Biochemist: What surface does this minibinder cover on its target, bacterial formamidopyrimidine-DNA glycosylase? Here are the sequences.

Target: MPELPEVETVRRGLALKISGRRILRAEFRRSDLRRPFPPALSARLDGALIGALSRRGKYILIELDADGLLLLHLGMSGRVTAGGGALPAAPHDHVMLTLDDGTVIRFNDPRRFGTLDYVKRGEEDRHPLLARLGPEPLERGFDGAYLAIKLAGKLTPIKAALLDQRIVAGLGNIYVCEALFRAQLSPRRLAASIGRGRAERLAAAIRSVLTEAIAAGGSSLRDYVQADGELGYFQHHWAVYGREGGPCPGCDCGVGVRRIVQSGRSTFFCSKRQR

Starting binder: EFSEEKFDAALAEYKKARMALQKEVEENEDDEDDEEEIDKKYKEAFEKFLIKLKKAFGSATKIKANDNGGEVKEENGYKYFNSVDEVIDFLESQ

Computed backbone of the complex, before any changes:
């Protein structure tokens, strides 16, 4: 599942290729993904001028001159690419947007868990998918002081709290595990027992791992590719994720990286380094 | 049946315990604390609050602590919570 670094990398790549272009034709090869597409979405896209692209958590927002924005979430298997129009549609290309320079934006989503929605300009903050999102971890509203307040009194394991998009937007299973490793915090530790000092380390670790992952073009696991179809490279820098039984890069304890299950997801950590 | 006096006393006792635990955590930020031991103390403080809450509302109150965190849930007529704040919000919505 794409997390903040992958979504930001895709946003940057798309912006370079599609900002300022006009949509000549929108082709919908299905009426739905997980849910039906909004009524008249094709009509809103036809002839629209693409403006700036922005990101909120794991969502991409594409400005249109038709007084709204296109809201995109990749889900688990979704890809969005911008390339030449000579290639035929692939089996799971559910939406194709042909631009005025011949570029074709392709929304490919085999499992159909993604979202493509229309948001009226000025109503972003009230949209159901955006309204409850916590702060961006790479912006000024997120720091150790904020995190300490949000974690206070919560008997939820810290990993679960960090996955809650209302506490901080954009983290998923990979980057939570990597951040907790850098912060030397056990994924089992209760959020309530994370004091100010530990919260400062965690906030710094989150910013550090996300910044590095964006610089590496994200992590390619199965389906994620950049907007030009190239792979990300951060998976080669994972300290613990997917490394059950391997040595801990932060100690020589002999125990190695452990794998446990928390809320149906794998958690990877070093039990000697992370407390 | 509801006793505001018992409820206020339970909440005051919980807040005092929570403040003491917060101080302990912050005094050991750079030390080797035992995260399992401190987490156990937080769980015990919440459990003690729930016991006293039951005395304030009577035996019909079906509220429990949520084991190992996770989603607020309802099973077998019991409602499970992850914090005292969640319990208070629930009770105020009734």
């Amino acid at each position: 599942m794409p997390e903040l670094p992958e979504v930001e990398t895709v946003r940057r790549g798309l912006a370079l290729k599609i900002s300022g272009r006009r949509i000549l034709r929108a082709e919908f090869r299905r009426s739905d993904l997980r849910r039906p597409f909004p009524p008249a979405l094709s009509a809103r896209l036809d002839g629209a001028l693409i403006g700036a692209l922005s990101r909120r958590g794991k969502y991409i927002l594409i400005e249109l001159d038709a007084d709204g924005l296109l809201l995109l979430h990749l889900g688990m298997s979704g890809r969005v690419t911008a390339g030449g129009g000579a290639l035929p549609a692939a089996p799971h290309d559910h939406v194709m947007l042909t631009l005025d320079d011949g570029t074709v934006i392709r929304f490919n989503d085999p499992r159909r868990f993604g979202t493509l929605d229309y948001v009226k300009r000025g109503e972003e903050d009230r949209h159901p998918l955006l309204a409850r999102l916590g702060p961006e971890p790479l912006e000024r509203g997120f720091d150790g002081a904020y995190l300490a307040i949000k974690l206070a009194g919560k008997l939820t394991p810290i990993k679960a709290a960090l996955l809650d998009q209302r506490i901080v937007a954009g983290l998923g299973n990979i980057y939570v595990c990597e951040a907790l490793f850098r912060a030397q915090l056990s994924p089992r530790r209760l959020a309530a027992s994370i004091g100010r000092g530990r919260a400062e380390r965690l906030a710094a670790a989150i910013r550090s791992v996300l910044t590095e992952a964006i610089a590496a073009g994200g992590s390619s696991l199965r389906d994620y590719v950049q907007a030009d179809g190239e792979l990300g490279y951060f998976q080669h820098h994972w300290a613990v994720y997917g490394r059950e039984g391997g040595p801990c890069p932060g100690c020589d304890c002999g125990v190695g990286v452990r794998r446990i299950v928390q809320s149906g997801r794998s958690t990877f950590f070093c039990s000697k380094r992370q407390r | 049946e509801f006793s505001e006096e018992k409820f206020d006393a339970a909440l005051a006792e919980y807040k005092k315990a929570r403040m003491a635990l917060q101080k302990e955590v912050e005094e050991n930020e750079d030390d080797e604390d035992d995260e399992e031991e401190i987490d156990k103390k937080y769980k015990e403080a919440f459990e003690k609050f729930l016991i006293k809450l039951k005395k304030a509302f009577g035996s019909a109150t079906k509220i429990k602590a949520n084991d190992n965190g996770g989603e607020v849930k309802e099973e077998n007529g019991y409602k499970y919570f992850n914090s005292v704040d969640e319990v208070i919000d629930f009770l105020e919505s009734q």

Structural biologist: Mostly loops, along with the start of a helix at target Arg196 to Arg198. The patch is rich in arginine, with exposed backbone and the hydrophobic Leu155 and Leu190. Everything we say about structures and binding comes from computation, not measurement.

Biochemist: Each trial mutates the best design so far, the template. Is E29R+K43Q a neutral change for binding?

Structural biologist: No, it's predicted to be very detrimental. Binder Glu29, in a loop, hydrogen-bonds to the backbone of target Arg196, Gly197 and Arg198 and forms a salt bridge with Arg198. Lys43, in the binder's second helix, rests on target Leu190. The variant can't be placed reliably. Carboxylates suit the start of a helix, so arginine at 29 is probably a poor match.

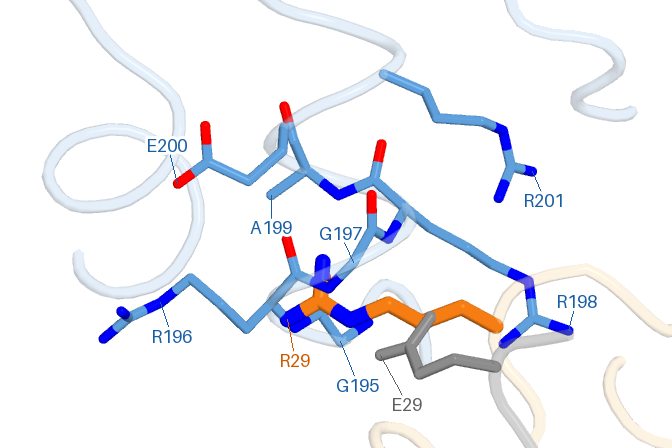
E29R laid onto the template's pose near target Gly195 to Arg201, with the old side chain gray, the new one orange and target residues blue. Only one of the repeated predictions is pictured each time, with dashes for its possible hydrogen bonds; the description keeps to bonds found in a majority of the models.

Biochemist: Does E29Y+F46Q leave binding unchanged?

Structural biologist: No, predicted binding falls sharply, and the pose becomes uncertain. Tyrosine lacks Glu29's charge, while glutamine replaces a second-helix ring that lies against target Leu155. Either loss could matter.

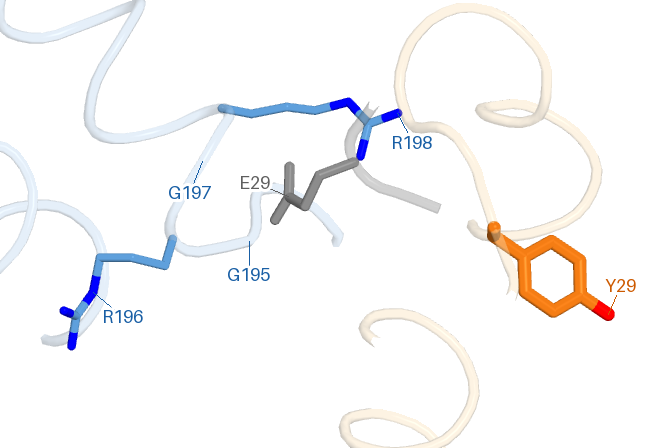
E29Y overlaid on the template's pose beside target Gly195 to Arg198.

Biochemist: Is Q22I+V25Y+E29Q harmful or helpful?

Structural biologist: Harmful, the prediction says, with no dependable pose. In the binder's first helix, Gln22 has no stable contact and Val25 touches target Ser193, where tyrosine may be too bulky. Gln29 keeps glutamate's shape without its charge, again hinting that the acid matters.

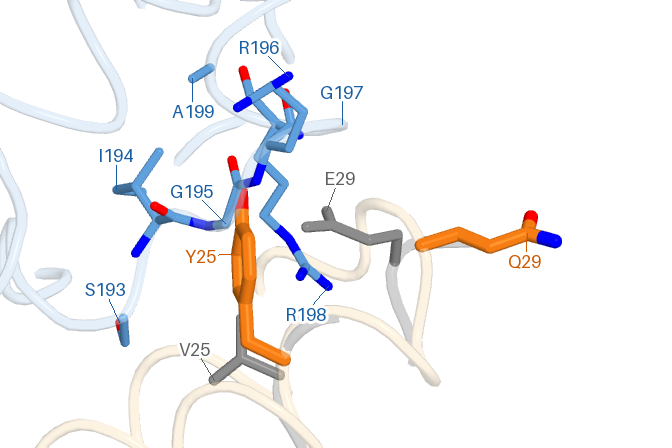
E29Q and V25Y superimposed on the template's pose near target Ser193 to Ala199.

Biochemist: Is E26M+D33M neutral?

Structural biologist: No, it's computed to be strongly detrimental, and the placement is unresolved. Binder Glu26, in the first helix, only grazes target Arg196, but the loop residue Asp33 forms salt bridges with target Arg189 and Arg198. Removing acids facing this basic surface plausibly costs attraction.

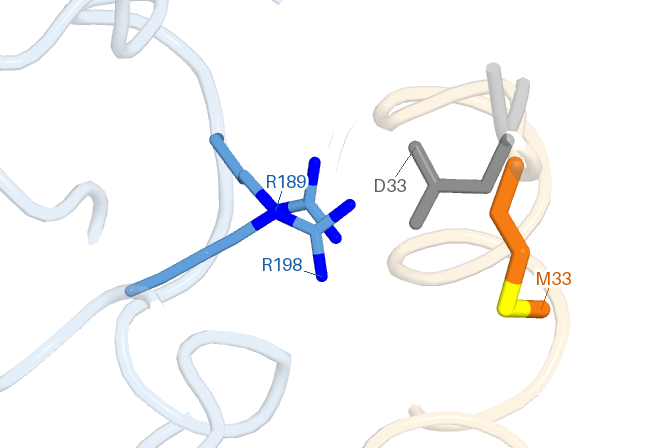
D33M laid onto the template's pose with target Arg189 and Arg198.

Biochemist: Does Y42H+F46Y leave binding as it is?

Structural biologist: No, modelled binding goes far down. Tyr42, in the binder's second helix, covers target Ala192 and Ser193 and hydrogen-bonds to the Ala192 backbone. Both new rings are more polar, which may suit this spot and target Leu155 poorly, but there is no trustworthy pose to check.

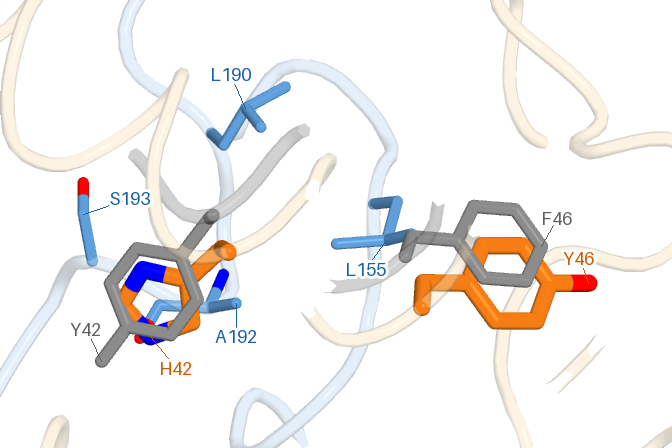
Y42H and F46Y with target Leu155, Leu190, Ala192 and Ser193.

Biochemist: Does N28Q+Y42R hurt or help?

Structural biologist: It hurts badly in the prediction, leaving no clear docking. Binder Asn28, in the first helix, bonds to target Arg198 through its backbone, which glutamine could also do. I suspect Arg42 more, since it trades a ring for a positive charge near basic residues.

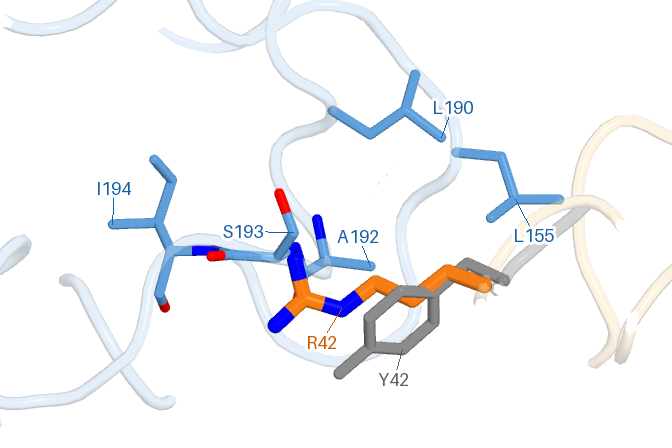
Y42R overlaid on the template's pose near target Leu190, Ala192 and Ser193.

Biochemist: Is V25I+N28H a neutral change?

Structural biologist: No, it's predicted to be very detrimental, and the pose is unreliable. Both side chains grow, so crowding near target Ser193 and Arg198 is possible, but the old contacts don't explain so large a drop.

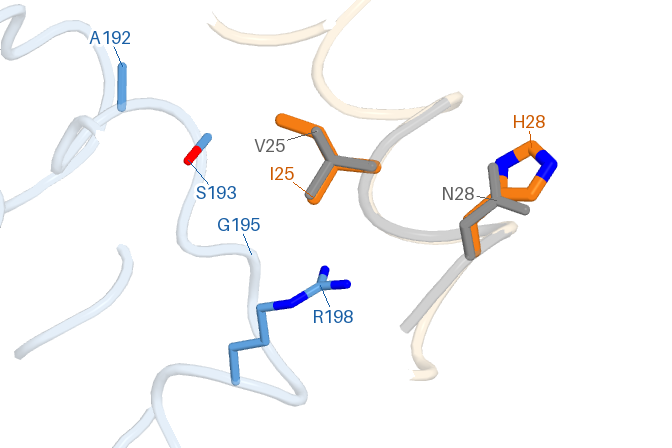
V25I and N28H near target Ser193, Gly195 and Arg198.

Biochemist: Is binding unchanged by D33N+N82F?

Structural biologist: No, it's expected to fall steeply, with no settled pose. Asparagine lacks the charge behind binder Asp33's salt bridges. Asn82, in a binder loop, makes a backbone-to-backbone hydrogen bond with target Leu155, and phenylalanine might disturb that loop's shape.

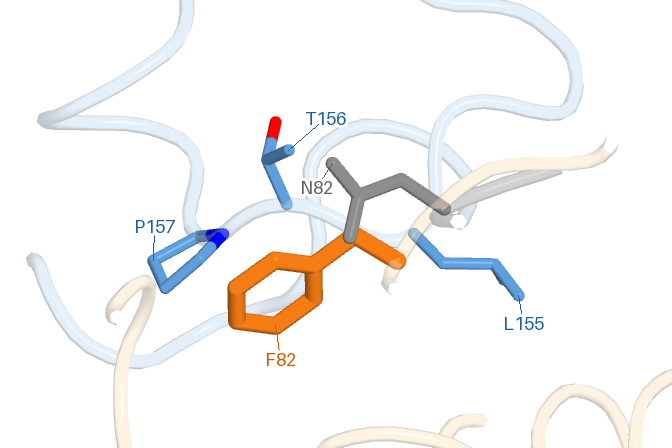
N82F beside target Leu155, Thr156 and Pro157.

Biochemist: Is V25Y+E35N+N68F harmful or helpful?

Structural biologist: Very harmful, going by the model, which can't position it with confidence. Glu35, in the binder's second helix, lies against target Arg189 and forms a salt bridge with Arg275. Asparagine is shorter and uncharged. Tyr25 may again crowd target Ser193, while the binder's loop residue Asn68 only brushes target Pro157. The causes can't be separated.

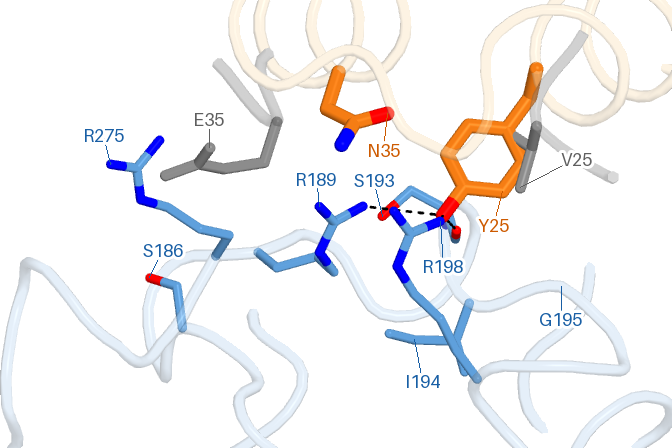
V25Y and E35N near target Arg189, Ser193 and Arg275.

Biochemist: Is E35F+K43I neutral for binding?

Structural biologist: No, it's predicted to be beneficial, and becomes the template. Binder Phe35 gives up the salt bridge but lies against target Ser186, Arg189 and Arg275, and aromatic rings pair well with arginine. Ile43 keeps the contact with target Leu190, now without a positive charge. Both may contribute. Binder Glu26 also gains a hydrogen bond to the target Arg196 backbone, while Glu29 loses its salt bridge.

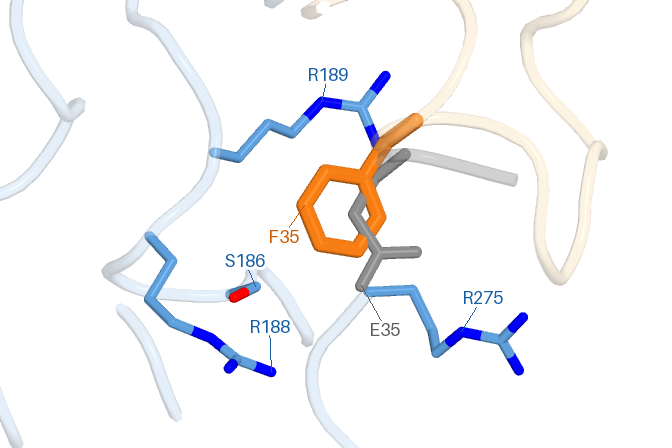
E35F with target Ser186, Arg188, Arg189 and Arg275.

Biochemist: Does Q22K+F81V leave binding unchanged?

Structural biologist: No, computed binding goes up, and both mutations carry forward. Neither binder position 22 nor position 81, in a strand, touches the target consistently before or after. Neighbouring Asn82 now nestles against target Leu155, so the effect may be indirect, but the contacts don't settle it.

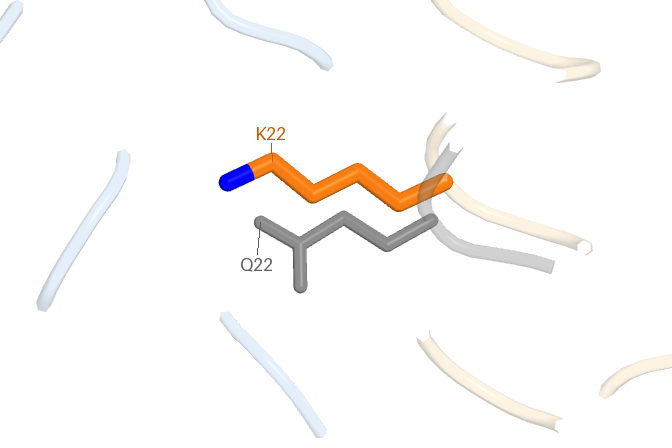
Q22K, with no target residue close enough to be drawn.

Biochemist: Is I38V+Y42F+N68K harmful or helpful?

Structural biologist: Helpful, by prediction, giving a new template. Binder Phe42 loses the hydrogen bond but still covers target Ala192 and Ser193, suggesting that the ring matters more than the hydroxyl. Second-helix Val38, like the isoleucine, only skims the target, and position 68 stays clear. Binder Lys22 now bonds to the target Ala148 backbone, Glu26 and Glu29 gain contact with target Gly195 and Arg198 respectively, and Val25 leaves target Ser193. No single mutation can take the credit.

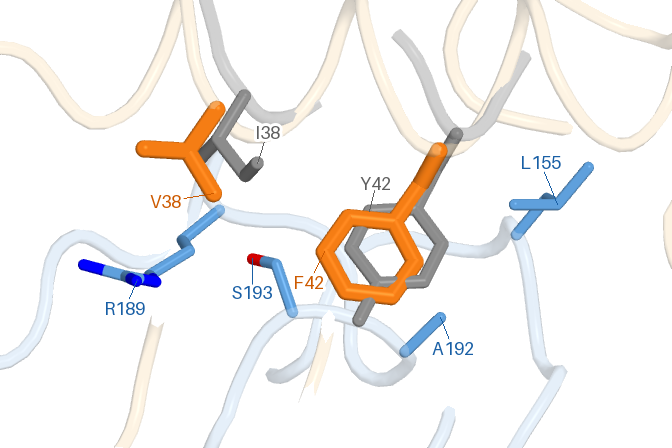
Y42F and I38V near target Arg189, Ala192 and Ser193.

Biochemist: Is D33E+D39N a neutral change?

Structural biologist: Yes, about neutral in the prediction, so the template stays. Binder Asp33 by now only grazes target Arg275, whereas Glu33 reaches Arg198 for a salt bridge. In the binder's second helix, Asn39 keeps aspartate's bond to the target Leu190 backbone but swaps the one to Ser193 for the Arg188 backbone. Binder Glu29 loses its bond to target Gly197. Gains and losses may cancel.

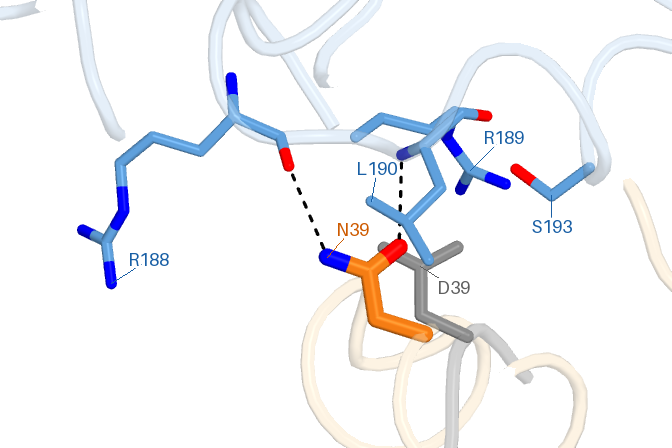
D39N with target Arg188, Arg189, Leu190 and Ser193.

Biochemist: Does R18Y+F35E+F42Y leave binding where it is?

Structural biologist: No, predicted binding goes down. Tyr18, in the binder's first helix, keeps arginine's contact with target Gly153 and adds a bond to its backbone. But binder Glu35 loses the ring's contacts with target Ser186 and Arg188, and Tyr42 doesn't recover its hydrogen bond. Binder Glu29 regains its salt bridge, while the bonds to target Ala148 and Gly197 disappear. The reversions are my suspects.

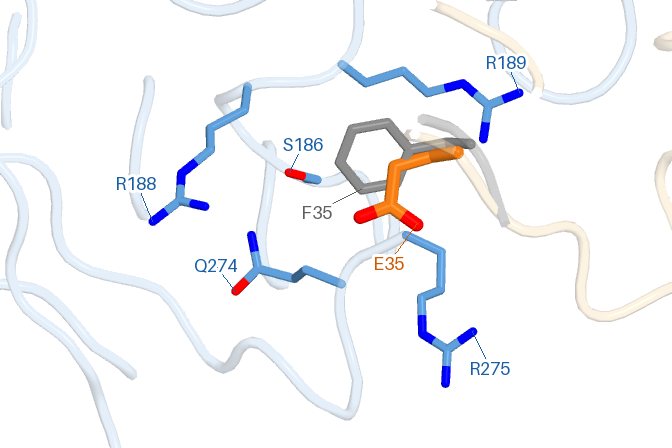
F35E with target Ser186, Arg188, Arg189 and Arg275.

Biochemist: Is S83D harmful or helpful?

Structural biologist: Helpful, according to the model, and it joins the template. As a lone mutation, it earns the credit. Ser83, in a binder loop, hardly reaches target Gly153, whereas aspartate forms a salt bridge with Lys154, the likely source of the gain. Binder Glu29 also pairs with target Arg198 again, and Ile43 and Glu71 reach target Leu155 and Gln262 respectively, though Asp39 slips off target Arg189.

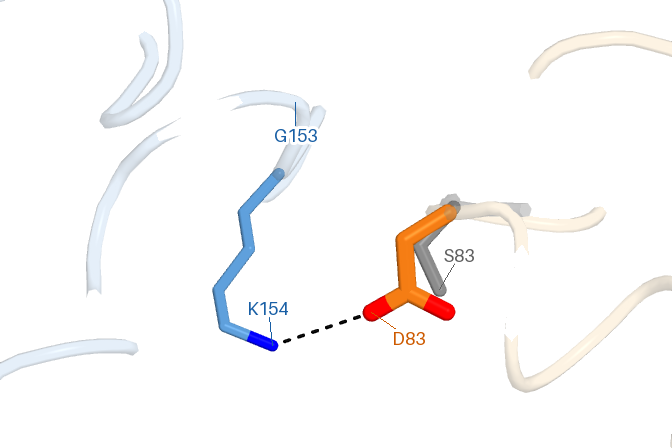
S83D beside target Gly153 and Lys154.

Biochemist: Is R18Y+D39N neutral?

Structural biologist: Yes, roughly neutral as computed, so it isn't kept. Binder Tyr18 adds bonds to the backbone of target Gly153 and Ala192, and Asn39 again trades target Ser193 for Arg188. Salt bridges to target Arg189 and Arg198 pass from binder Glu32 to Asp33, and Glu36 pairs with target Arg188, while Lys22 loses its bond. This looks like an even exchange, and suggests Tyr18 wasn't the problem alongside the reversions.

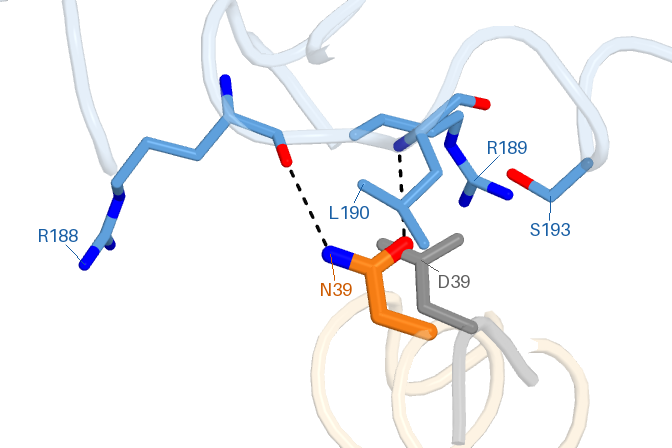
D39N among target Arg188, Arg189, Leu190 and Ser193.

Biochemist: Which design is best overall?

Structural biologist: The one carrying Q22K+E35F+I38V+Y42F+K43I+N68K+F81V+S83D. It is predicted to bind far better than the starting design, with a confidently modelled interface.

Final binder: EFSEEKFDAALAEYKKARMALKKEVEENEDDEDDFEEVDKKFIEAFEKFLIKLKKAFGSATKIKANDKGGEVKEENGYKYVNDVDEVIDFLESQ

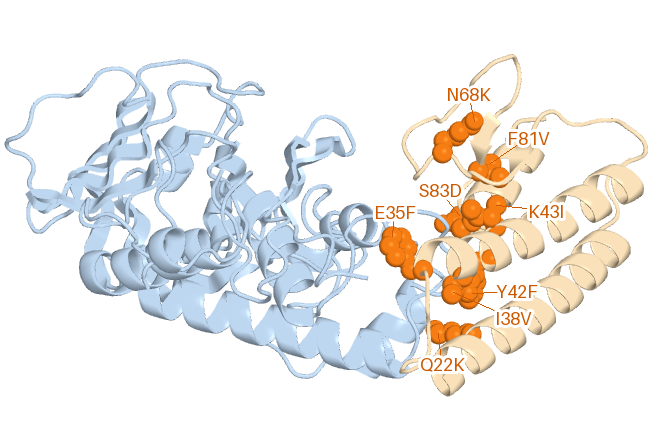
The final complex, with the target pale blue, the binder pale orange and side chains that differ from the start as orange spheres.

Biochemist: So what does this target want from a binder?

Structural biologist: The predictions favor acids facing its basic residues: binder Glu29 at target Arg198 and Arg201, an acidic loop around binder positions 32 and 33 near target Arg189 and Arg198, and binder Asp83 at target Lys154, the only mutation tested alone.

They also favor a hydrophobic face on the binder's second helix, with Phe35 against the target's arginines, Phe42 over Ala192 and Ser193, and Ile43 and Phe46 against its leucines. Binder Lys22, Glu26, Asp39 and Asn82 bond to exposed target backbone, and asparagine seems tolerated at 39.

They disfavor removing the charge at binder 29 or 33, histidine or arginine at 42, more polar residues at 46, and bigger side chains at 25, 28 or 82. Those warnings are tentative, since each comes from combined mutations without a reliable pose.